Design review of a minibinder against an ImmA/IrrE family metallo-endopeptidase

The target is an ImmA/IrrE family metallo-endopeptidase from Bacillales, or possibly one domain of it.

Target sequence: MKEWILIFTRDSIKEEVNAIIDHYQTNDVYKLCNRFCIKIQASDLGQAKGILQYCYAQPLIHINPRVKNKNFCIAYMLGHFFFNFNPDQSVLFIKMNNPETIVFATELVLTDEILFSQLSKISTISLKEIASFFNLPIQAIKIKLDGISNNRIIFSCI

Starting binder sequence: NILEEAIEAAHEIYLALIRILYEIDDKLDKMDEDDDADDDEKKIYEKLKKIVMDEANFVNDIINKLFEIVESQ

Co-folded model of the target and the binder:
């Protein structure tokens, strides 16, 4: 079995997310799920945050009602929906195993416009505080800031 | 009515399998972080993970078949 060579770069994923946002005129994960005919349902998942299930001839996102960052969890599962041609795979969010999907979810929830609108505030606080401010995992913040600051000026200039 | 109850029961089984799958995966993660982890125990949990994933997929297929029967009525 040959290895899946993933050609998705951060820039190519960001371009796809921006195209989705431009076409549907929203980054609201609930509106996007409605446009893609994806149901969202609260389910008792124990410690798991969410899963994507293909049943009833359409996708179903189960979200744990105790999860704090629901938008990121739903965005993550939308990333698997978008990048996965085999839809019978369930995805557990807690593992954060697919770095391309993390990039997708991050770019969808935290657009450049949103980030730059808060630039003066986030330039004065730690990465952990930025993650708390946007209600995102710290890994997502690291990925976002690395993707914007290929020119490290933003990160070092505060 | 009975078919709708069967669908609900199958969904509860599916969700239970997902909760078990998470616990197995969490155990495997802890073994990967532990330098003293038993390689034979890890292989057992990897096999169990596959079994639980296969059972969840099987139950999901049953849910889809039951839904098709309901829709044909």
């Amino acid at each position: 079995m040959k290895e899946w060579i993933l050609i998705f770069t951060r820039d190519s994923i960001k371009e796809e997310v921006n195209a989705i946002i431009d076409h549907y005129q929203t980054n609201d994960v609930y509106k996007l799920c409605n446009r893609f005919c994806i149901k969202i349902q609260a389910s008792d998942l124990g410690q798991a945050k969410g899963i994507l299930q293909y049943c009833y001839a359409q996708p179903l996102i189960h979200i744990n009602p105790r999860v704090k960052n629901k938008n990121f969890c739903i965005a993550y599962m939308l990333g698997h929906f978008f990048f996965n041609f085999n839809p019978d795979q369930s995805v557990l969010f807690i593992k954060m195993n697919n770095p391309e999907t993390i990039v997708f979810a991050t770019e969808l929830v935290l657009t450049d416009e949103i980030l730059f609108s808060q630039l003066s505030k986030i330039s004065t606080i730690s990465l952990k505080e930025i993650a708390s401010f946007f209600n995102l995992p710290i890994q997502a913040i690291k990925i976002k800031l690395d993707g914007i600051s290929n020119n490290r000026i933003i990160f070092s200039c505060i | 009515n009975i078919l709708e109850e069967a669908i609900e029961a199958a969904h509860e089984i599916y969700l239970a399998l997902i909760r078990i799958l998470y616990e197995i995966d969490d155990k495997l993660d802890k073994m990967d972080e532990d330098d003293d982890a038993d390689d034979d125990e890890k292989k057992i949990y990897e096999k169990l993970k596959k079994i639980v994933m296969d059972e969840a997929n099987f139950v999901n297929d049953i849910i889809n078949k039951l839904f098709e029967i309901v829709e044909s009525q």

Every structure and every verdict on binding here comes from computation, and none from experiment.

The first candidate applies H11D+E33D to the starting design, which is the template until a candidate outperforms it. Predicted affinity decreases sharply, and the binder has no reliable placement. Both positions lie on its first helix, where His11 hydrogen-bonds to target Gln53 and Glu33 has no lasting partner, so position 11 is the likelier cause.

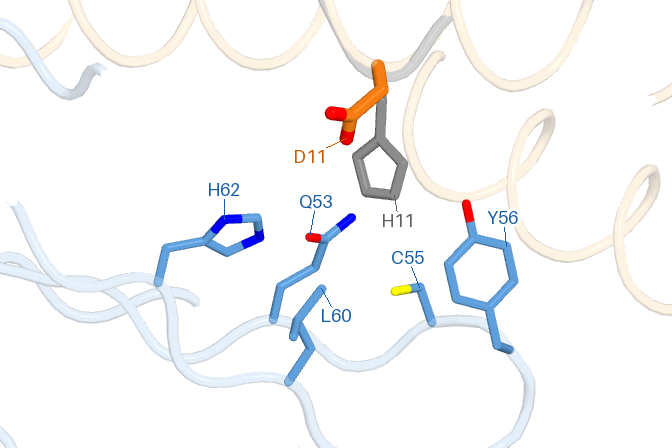
H11D is overlaid on the template's pose near target Gln53, Leu60 and His62, with the old side chain gray, the new one orange and target residues blue. These views use one predicted model apiece and draw its polar contacts as dashes; some don't hold up in repeat predictions, and the text doesn't count them.

R19S+F67M is expected to be a much weaker binder, and its position on the target is uncertain. In the template, Arg19 hydrogen-bonds to the backbone of target Asp44 and lies along loop residues Leu45 and Gly46, while Phe67 on the binder's second helix meets target Tyr56. Serine probably lacks the reach, though either mutation could contribute.

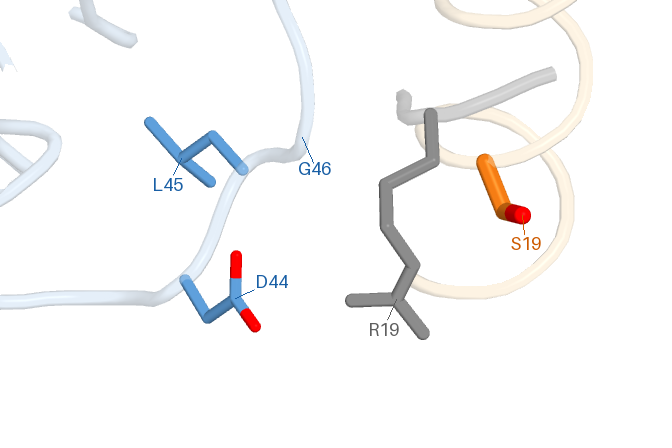
R19S is shown beside target Asp44, Leu45 and Gly46.

Y22R+D29E underperforms badly in silico, yielding no dependable complex. Binder Tyr22 rests against target Gln47, Ala48 and Ile94, and binder Asp29 forms a salt bridge with target Lys95. Glutamate keeps that negative charge, which makes the lost aromatic ring the stronger suspect.

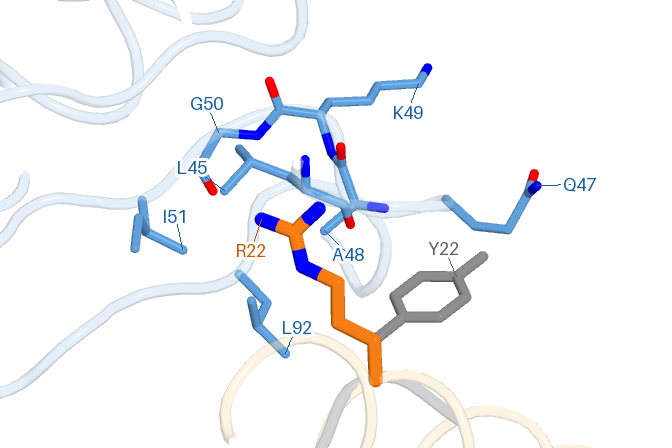
Y22R is overlaid on the template's pose near target Gln47, Ala48 and Lys49.

Y22N+N60P is predicted to weaken binding greatly and leaves the docking unresolved. Besides the ring at 22, it removes binder Asn60, which hydrogen-bonds to target Gln53 and the backbone of Tyr54. Proline may also distort the binder's second helix.

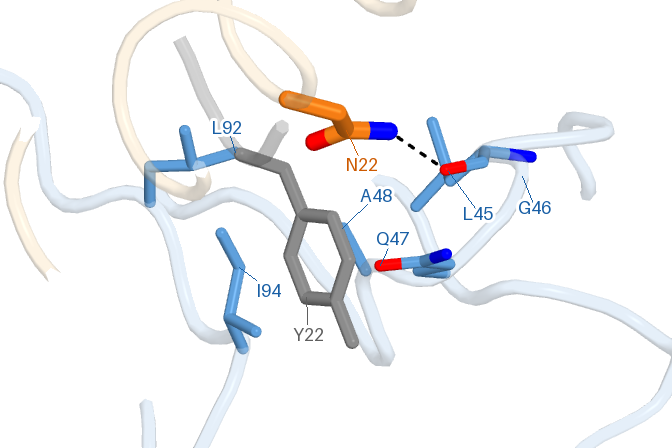
Y22N appears with target Gln47, Ala48 and Ile94.

With Y14F+F67L, predicted affinity is about unchanged, and the template stays. Binder Phe14 keeps tyrosine's contacts with target Ile51 and Gln53 and adds Val91, while binder Leu67 still meets target Tyr56. Binder Asp26 gains a salt bridge to target Lys95. Neither the hydroxyl at 14 nor the ring at 67 seems essential.

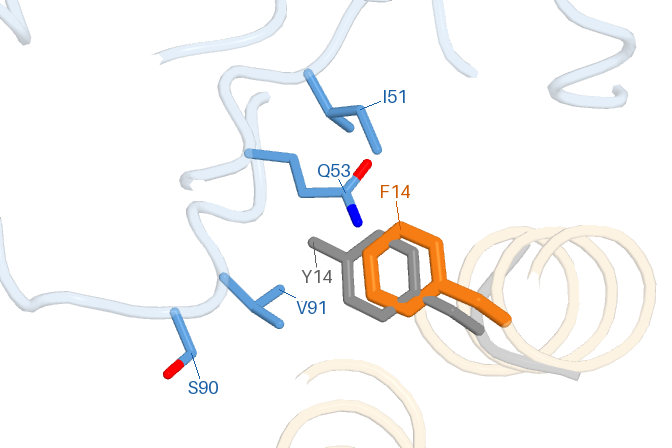
Y14F is shown among target Ile51, Gln53, Ser90 and Val91.

D25Y+N60M is expected to hurt severely, and no clear binding mode emerges. The binder gives up both the Asp25 salt bridge to target Lys95 and the hydrogen-bonding amide of Asn60. The two losses cannot be separated here.

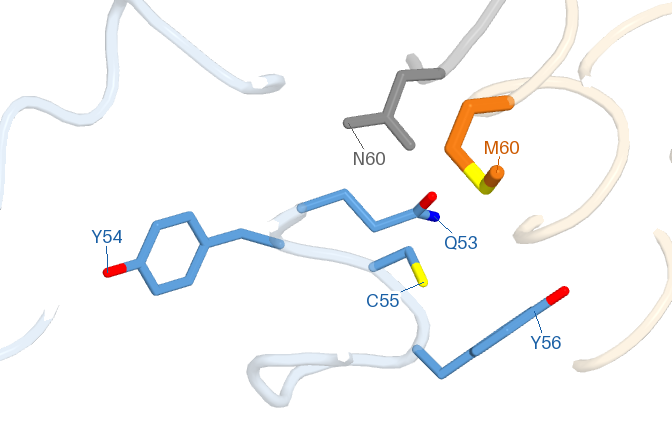
N60M is drawn beside target Gln53, Tyr54, Cys55 and Tyr56.

V70K outperforms the template in silico and replaces it. Neither valine nor lysine at this second-helix position holds a contact with the target. Elsewhere, binder Arg19 settles against target Asp44 and binder Asp26 pairs with target Lys95, but these distant shifts do not clearly explain the gain.

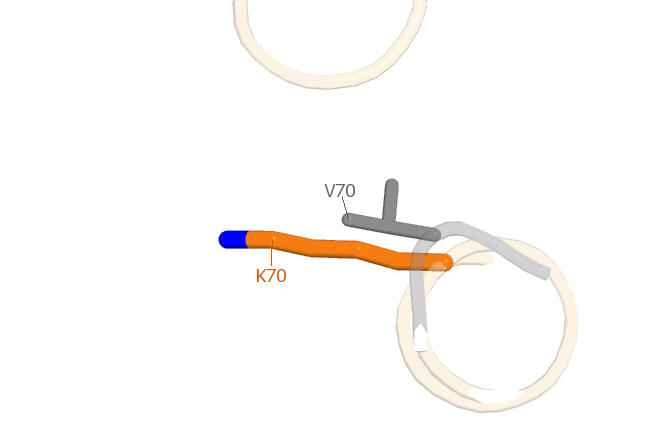
V70K is shown with no target residue close enough to draw.

A56K is predicted to weaken binding and is dropped. Alanine here on the second helix has no steady partner, and lysine only grazes target Ser90. The newly gained contacts of binder Arg19 and Asp26 disappear, and binder Tyr14 leaves target Ile51, which suggests a shift in how the helices sit.

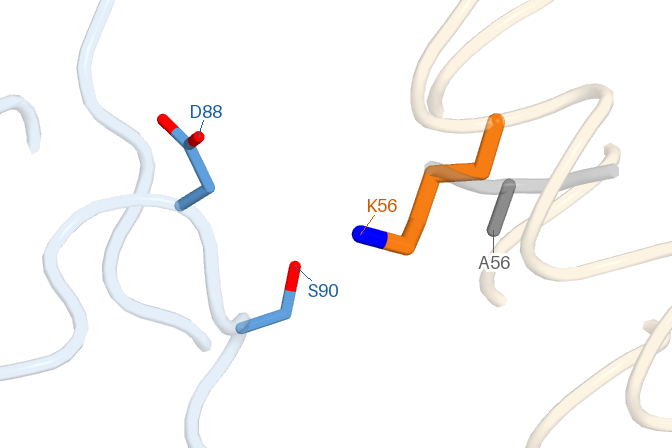
A56K appears near target Asp88 and Ser90.

Predicted affinity decreases steeply with Y14D+Y22E, which cannot be placed with confidence. The template's Tyr14 covers target Ile51 and Gln53, and its Tyr22 covers target Gln47, Ala48, Ile94 and Lys95. Smaller, charged side chains probably suit these partly nonpolar surfaces poorly.

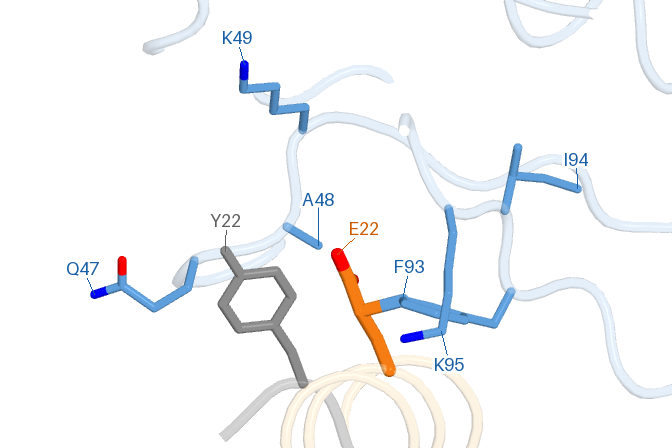
Y22E is shown with target Gln47, Ala48, Ile94 and Lys95.

Y22F alone is expected to be a far weaker binder, again without a trustworthy complex. Phenylalanine keeps the ring and lacks only the hydroxyl, so tyrosine itself appears to matter. The modelled contacts of binder Tyr22 include no hydrogen bond to the target and do not explain this sensitivity.

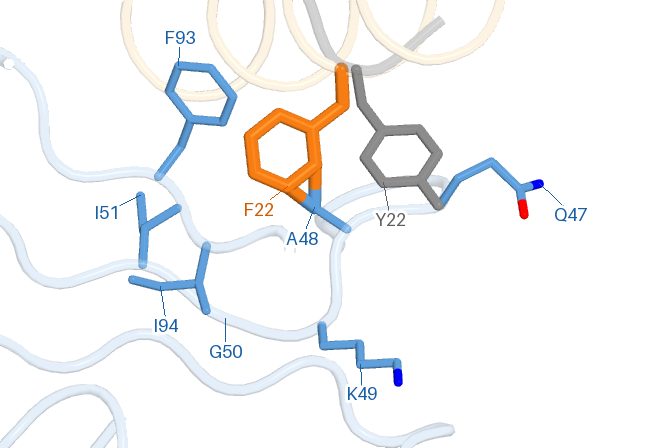
Y22F is drawn among target Gln47, Ala48, Ile51 and Ile94.

R19G underperforms heavily in silico and finds no settled position. Glycine has no side chain to reach the target loop from Asp44 to Gly46, and it may also loosen the binder's helix. Together with the serine candidate, this points to a need for arginine's length and hydrogen bonding.

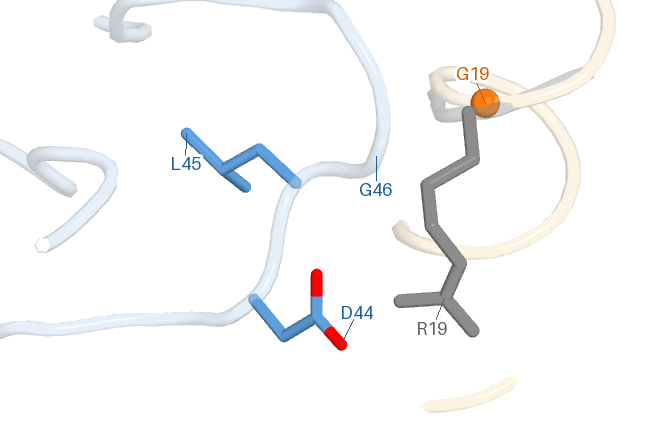
R19G appears beside target Asp44, Leu45 and Gly46.

E68A performs on a par with the template in silico and is not kept. Alanine touches target Tyr56 as glutamate does, and binder Asn57 gains a hydrogen bond to target Ser90. The charge at this second-helix position looks dispensable.

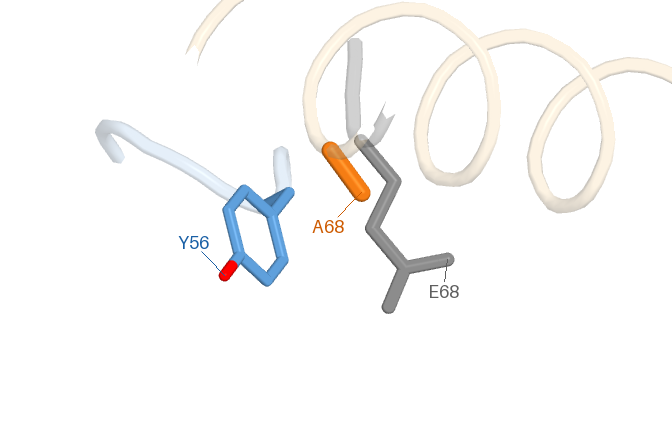
E68A is shown next to target Tyr56.

N60V+E71N is predicted to weaken binding markedly, leaving the arrangement of the chains in doubt. Valine cannot reproduce the hydrogen bond from binder Asn60 to target Gln53. Binder Glu71 leans on target Tyr56, so its replacement may share the blame.

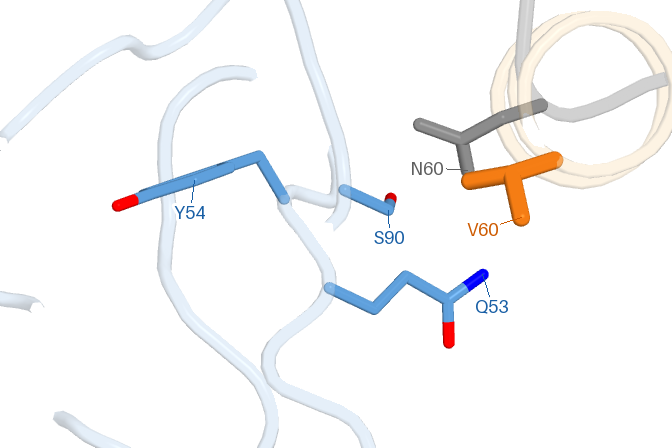
N60V is drawn with target Gln53, Tyr54 and Ser90.

Y22E+I63Y is expected to hurt greatly and gives no convincing fit. The binder again loses the ring lying between the target's Gln47 loop and Ile94 helix. Binder Ile63 only brushes target Gln53, and the effect of a bulkier residue there cannot be judged separately.

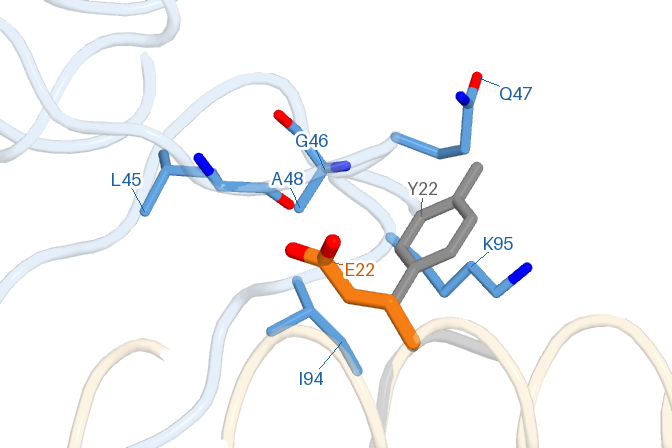
Y22E is overlaid on the template's pose near target Gln47, Ala48, Ile94 and Lys95.

Predicted affinity increases with H11M+F67Y, which becomes the template. Binder Met11 trades histidine's hydrogen bond to target Gln53 for packing against the same residue, and binder Tyr67 keeps the contact with target Tyr56. Neither mutation can claim the gain alone, but position 11 evidently does not need the hydrogen bond. A larger, uncharged side chain may cover this target strand better than aspartate can.

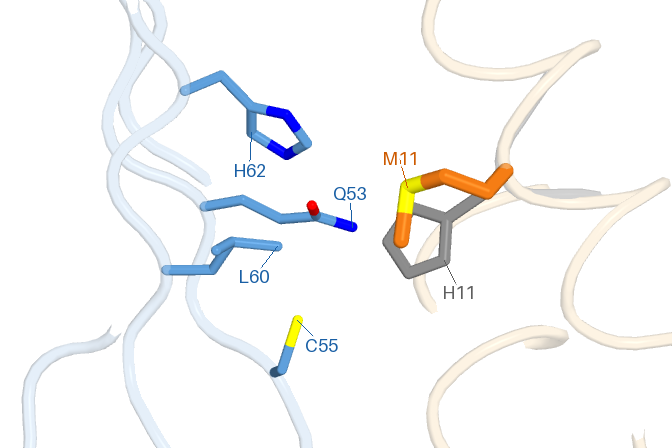
H11M appears among target Gln53, Cys55, Leu60 and His62.

D25Y+N60Q is expected to be a stronger binder, and both mutations are carried forward. Binder Tyr25 reaches target Ile94 as well as Lys95. Binder Gln60 preserves the hydrogen bonds to target Gln53 and the Tyr54 backbone while adding packing against Gln53. Binder Ile18 gains target Val91, and binder Tyr67 moves from target Tyr56 to Cys55, which binder Asn64 releases. D25Y fares much worse alongside N60M, suggesting that the amide at 60 matters, although the templates differ too.

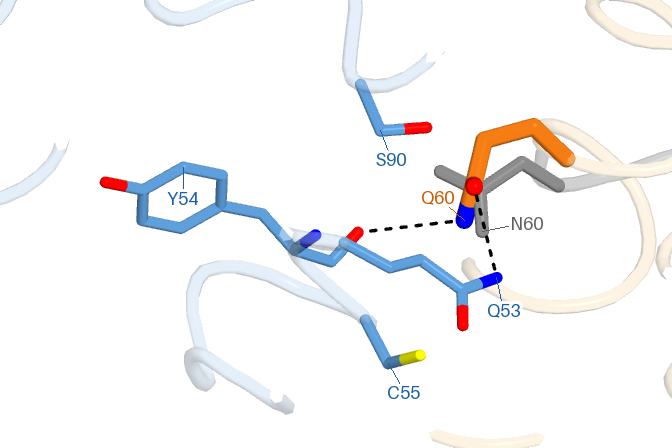
N60Q is shown beside target Gln53, Tyr54, Cys55 and Ser90.

L15I+Q60E underperforms by a wide margin in silico. Binder Ile15 keeps target His62 but exchanges Ser43 for Leu45. Binder Glu60 loses glutamine's hydrogen bonds and hardly reaches target Gln53 and Tyr54, plausibly because a carboxylate cannot donate as an amide does. Binder Ile18 and Leu21 also leave target Val91, and restored contacts with target Cys55 and Tyr56 do not compensate.

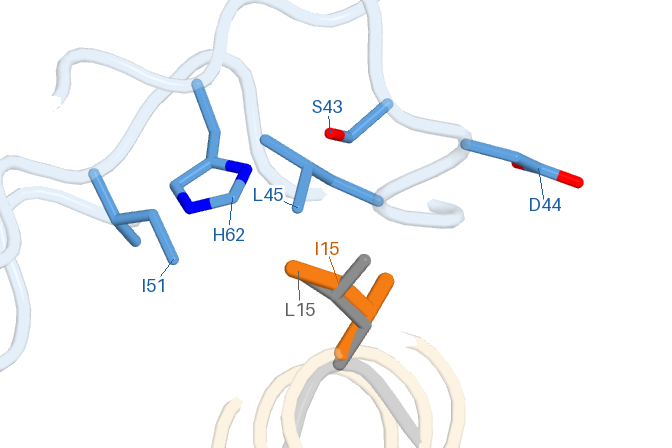
L15I is drawn near target Ser43, Leu45 and His62.

L21F+D26G is predicted to weaken binding substantially. Binder Phe21 meets target Leu92 in place of leucine's partner Val91, and glycine at 26 removes the salt bridge to target Lys95. Binder Leu15 also loses target His62, and binder Tyr22 loses target Lys95. Extra bulk, lost charge or a more flexible first helix could each be responsible.

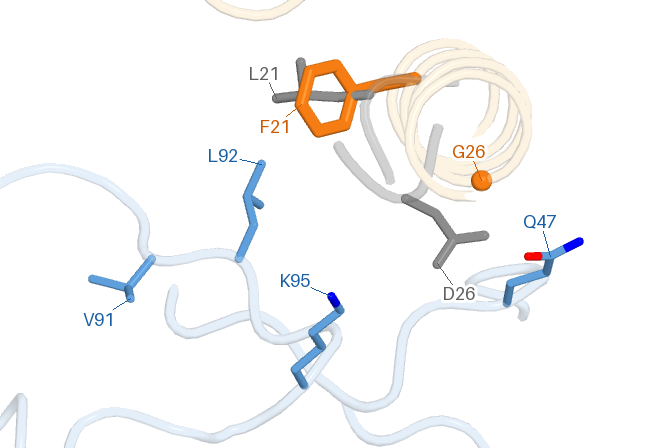
L21F+D26G appears with target Gln47, Val91, Leu92 and Lys95.

Y14F+A56K is expected to help and is adopted. The template's Tyr14 now touches only target Gln53, whereas Phe14 also recovers target Ile51. Binder Lys56 again just skims target Ser90, and binder Tyr25 shifts from target Ile94 to Val91, taking over from binder Ile18. Since A56K alone underperforms on an earlier template, Phe14 is the more plausible contributor, but its neutral result with F67L suggests that context matters.

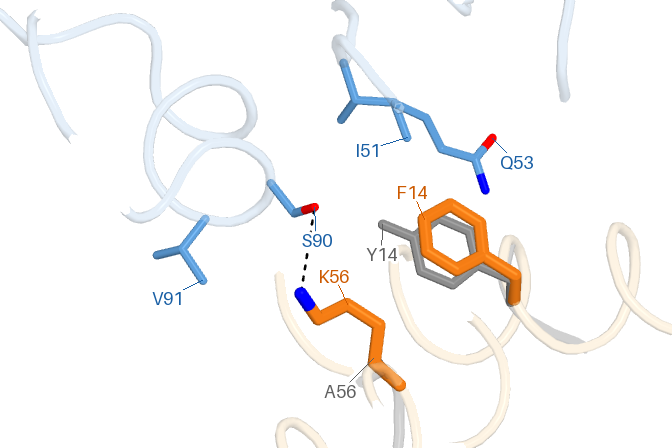
Y14F+A56K is shown with target Ile51, Gln53, Ser90 and Val91.

This candidate, carrying H11M+Y14F+D25Y+A56K+N60Q+F67Y+V70K, is the best overall. It far outperforms the starting design in silico, and its interface is predicted with confidence.

Final binder sequence: NILEEAIEAAMEIFLALIRILYEIYDKLDKMDEDDDADDDEKKIYEKLKKIVMDEKNFVQDIINKLYEIKESQ

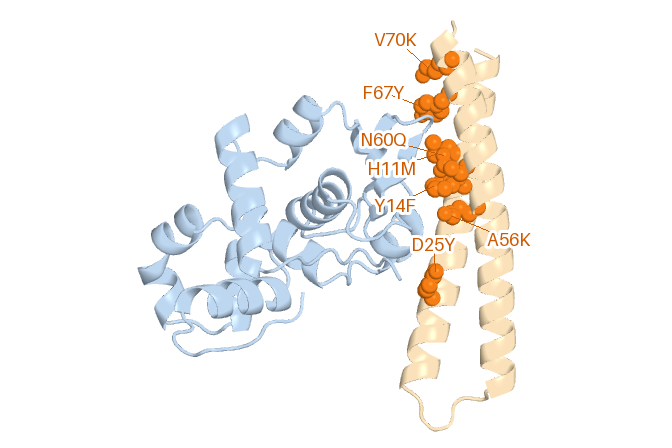
The whole final complex shows the target in pale blue and the binder in pale orange, with side chains that differ from the start as orange spheres.

The predictions favor a binder whose first helix offers Arg19 to the target's Asp44 loop and Tyr22 to target Gln47, Ala48, Ile94 and Lys95. Single mutations support both. Around them, the favored binder places largely nonpolar side chains: Met11, Phe14, Leu15 and Ile18 over the target strands bearing Ile51, Gln53 and His62, and Leu21 and Tyr25 against target Ile94 and Val91. Acidic residues at binder positions 26 and 29 pair with target Lys95.

On the second helix, the predictions favor an amide at 60, glutamine in the best design, to hydrogen-bond with target Gln53 and the Tyr54 backbone. Binder positions 67 and 68, near target Cys55 and Tyr56, are more tolerant, and lysine is preferred to valine at 70 despite making no steady contact. The mutations to avoid are those that shorten Arg19 or replace Tyr22, even with phenylalanine. Paired mutations argue, less firmly, against losing the amide at 60, placing aspartate at 11 or 14, and combining added bulk at 21 with glycine at 26.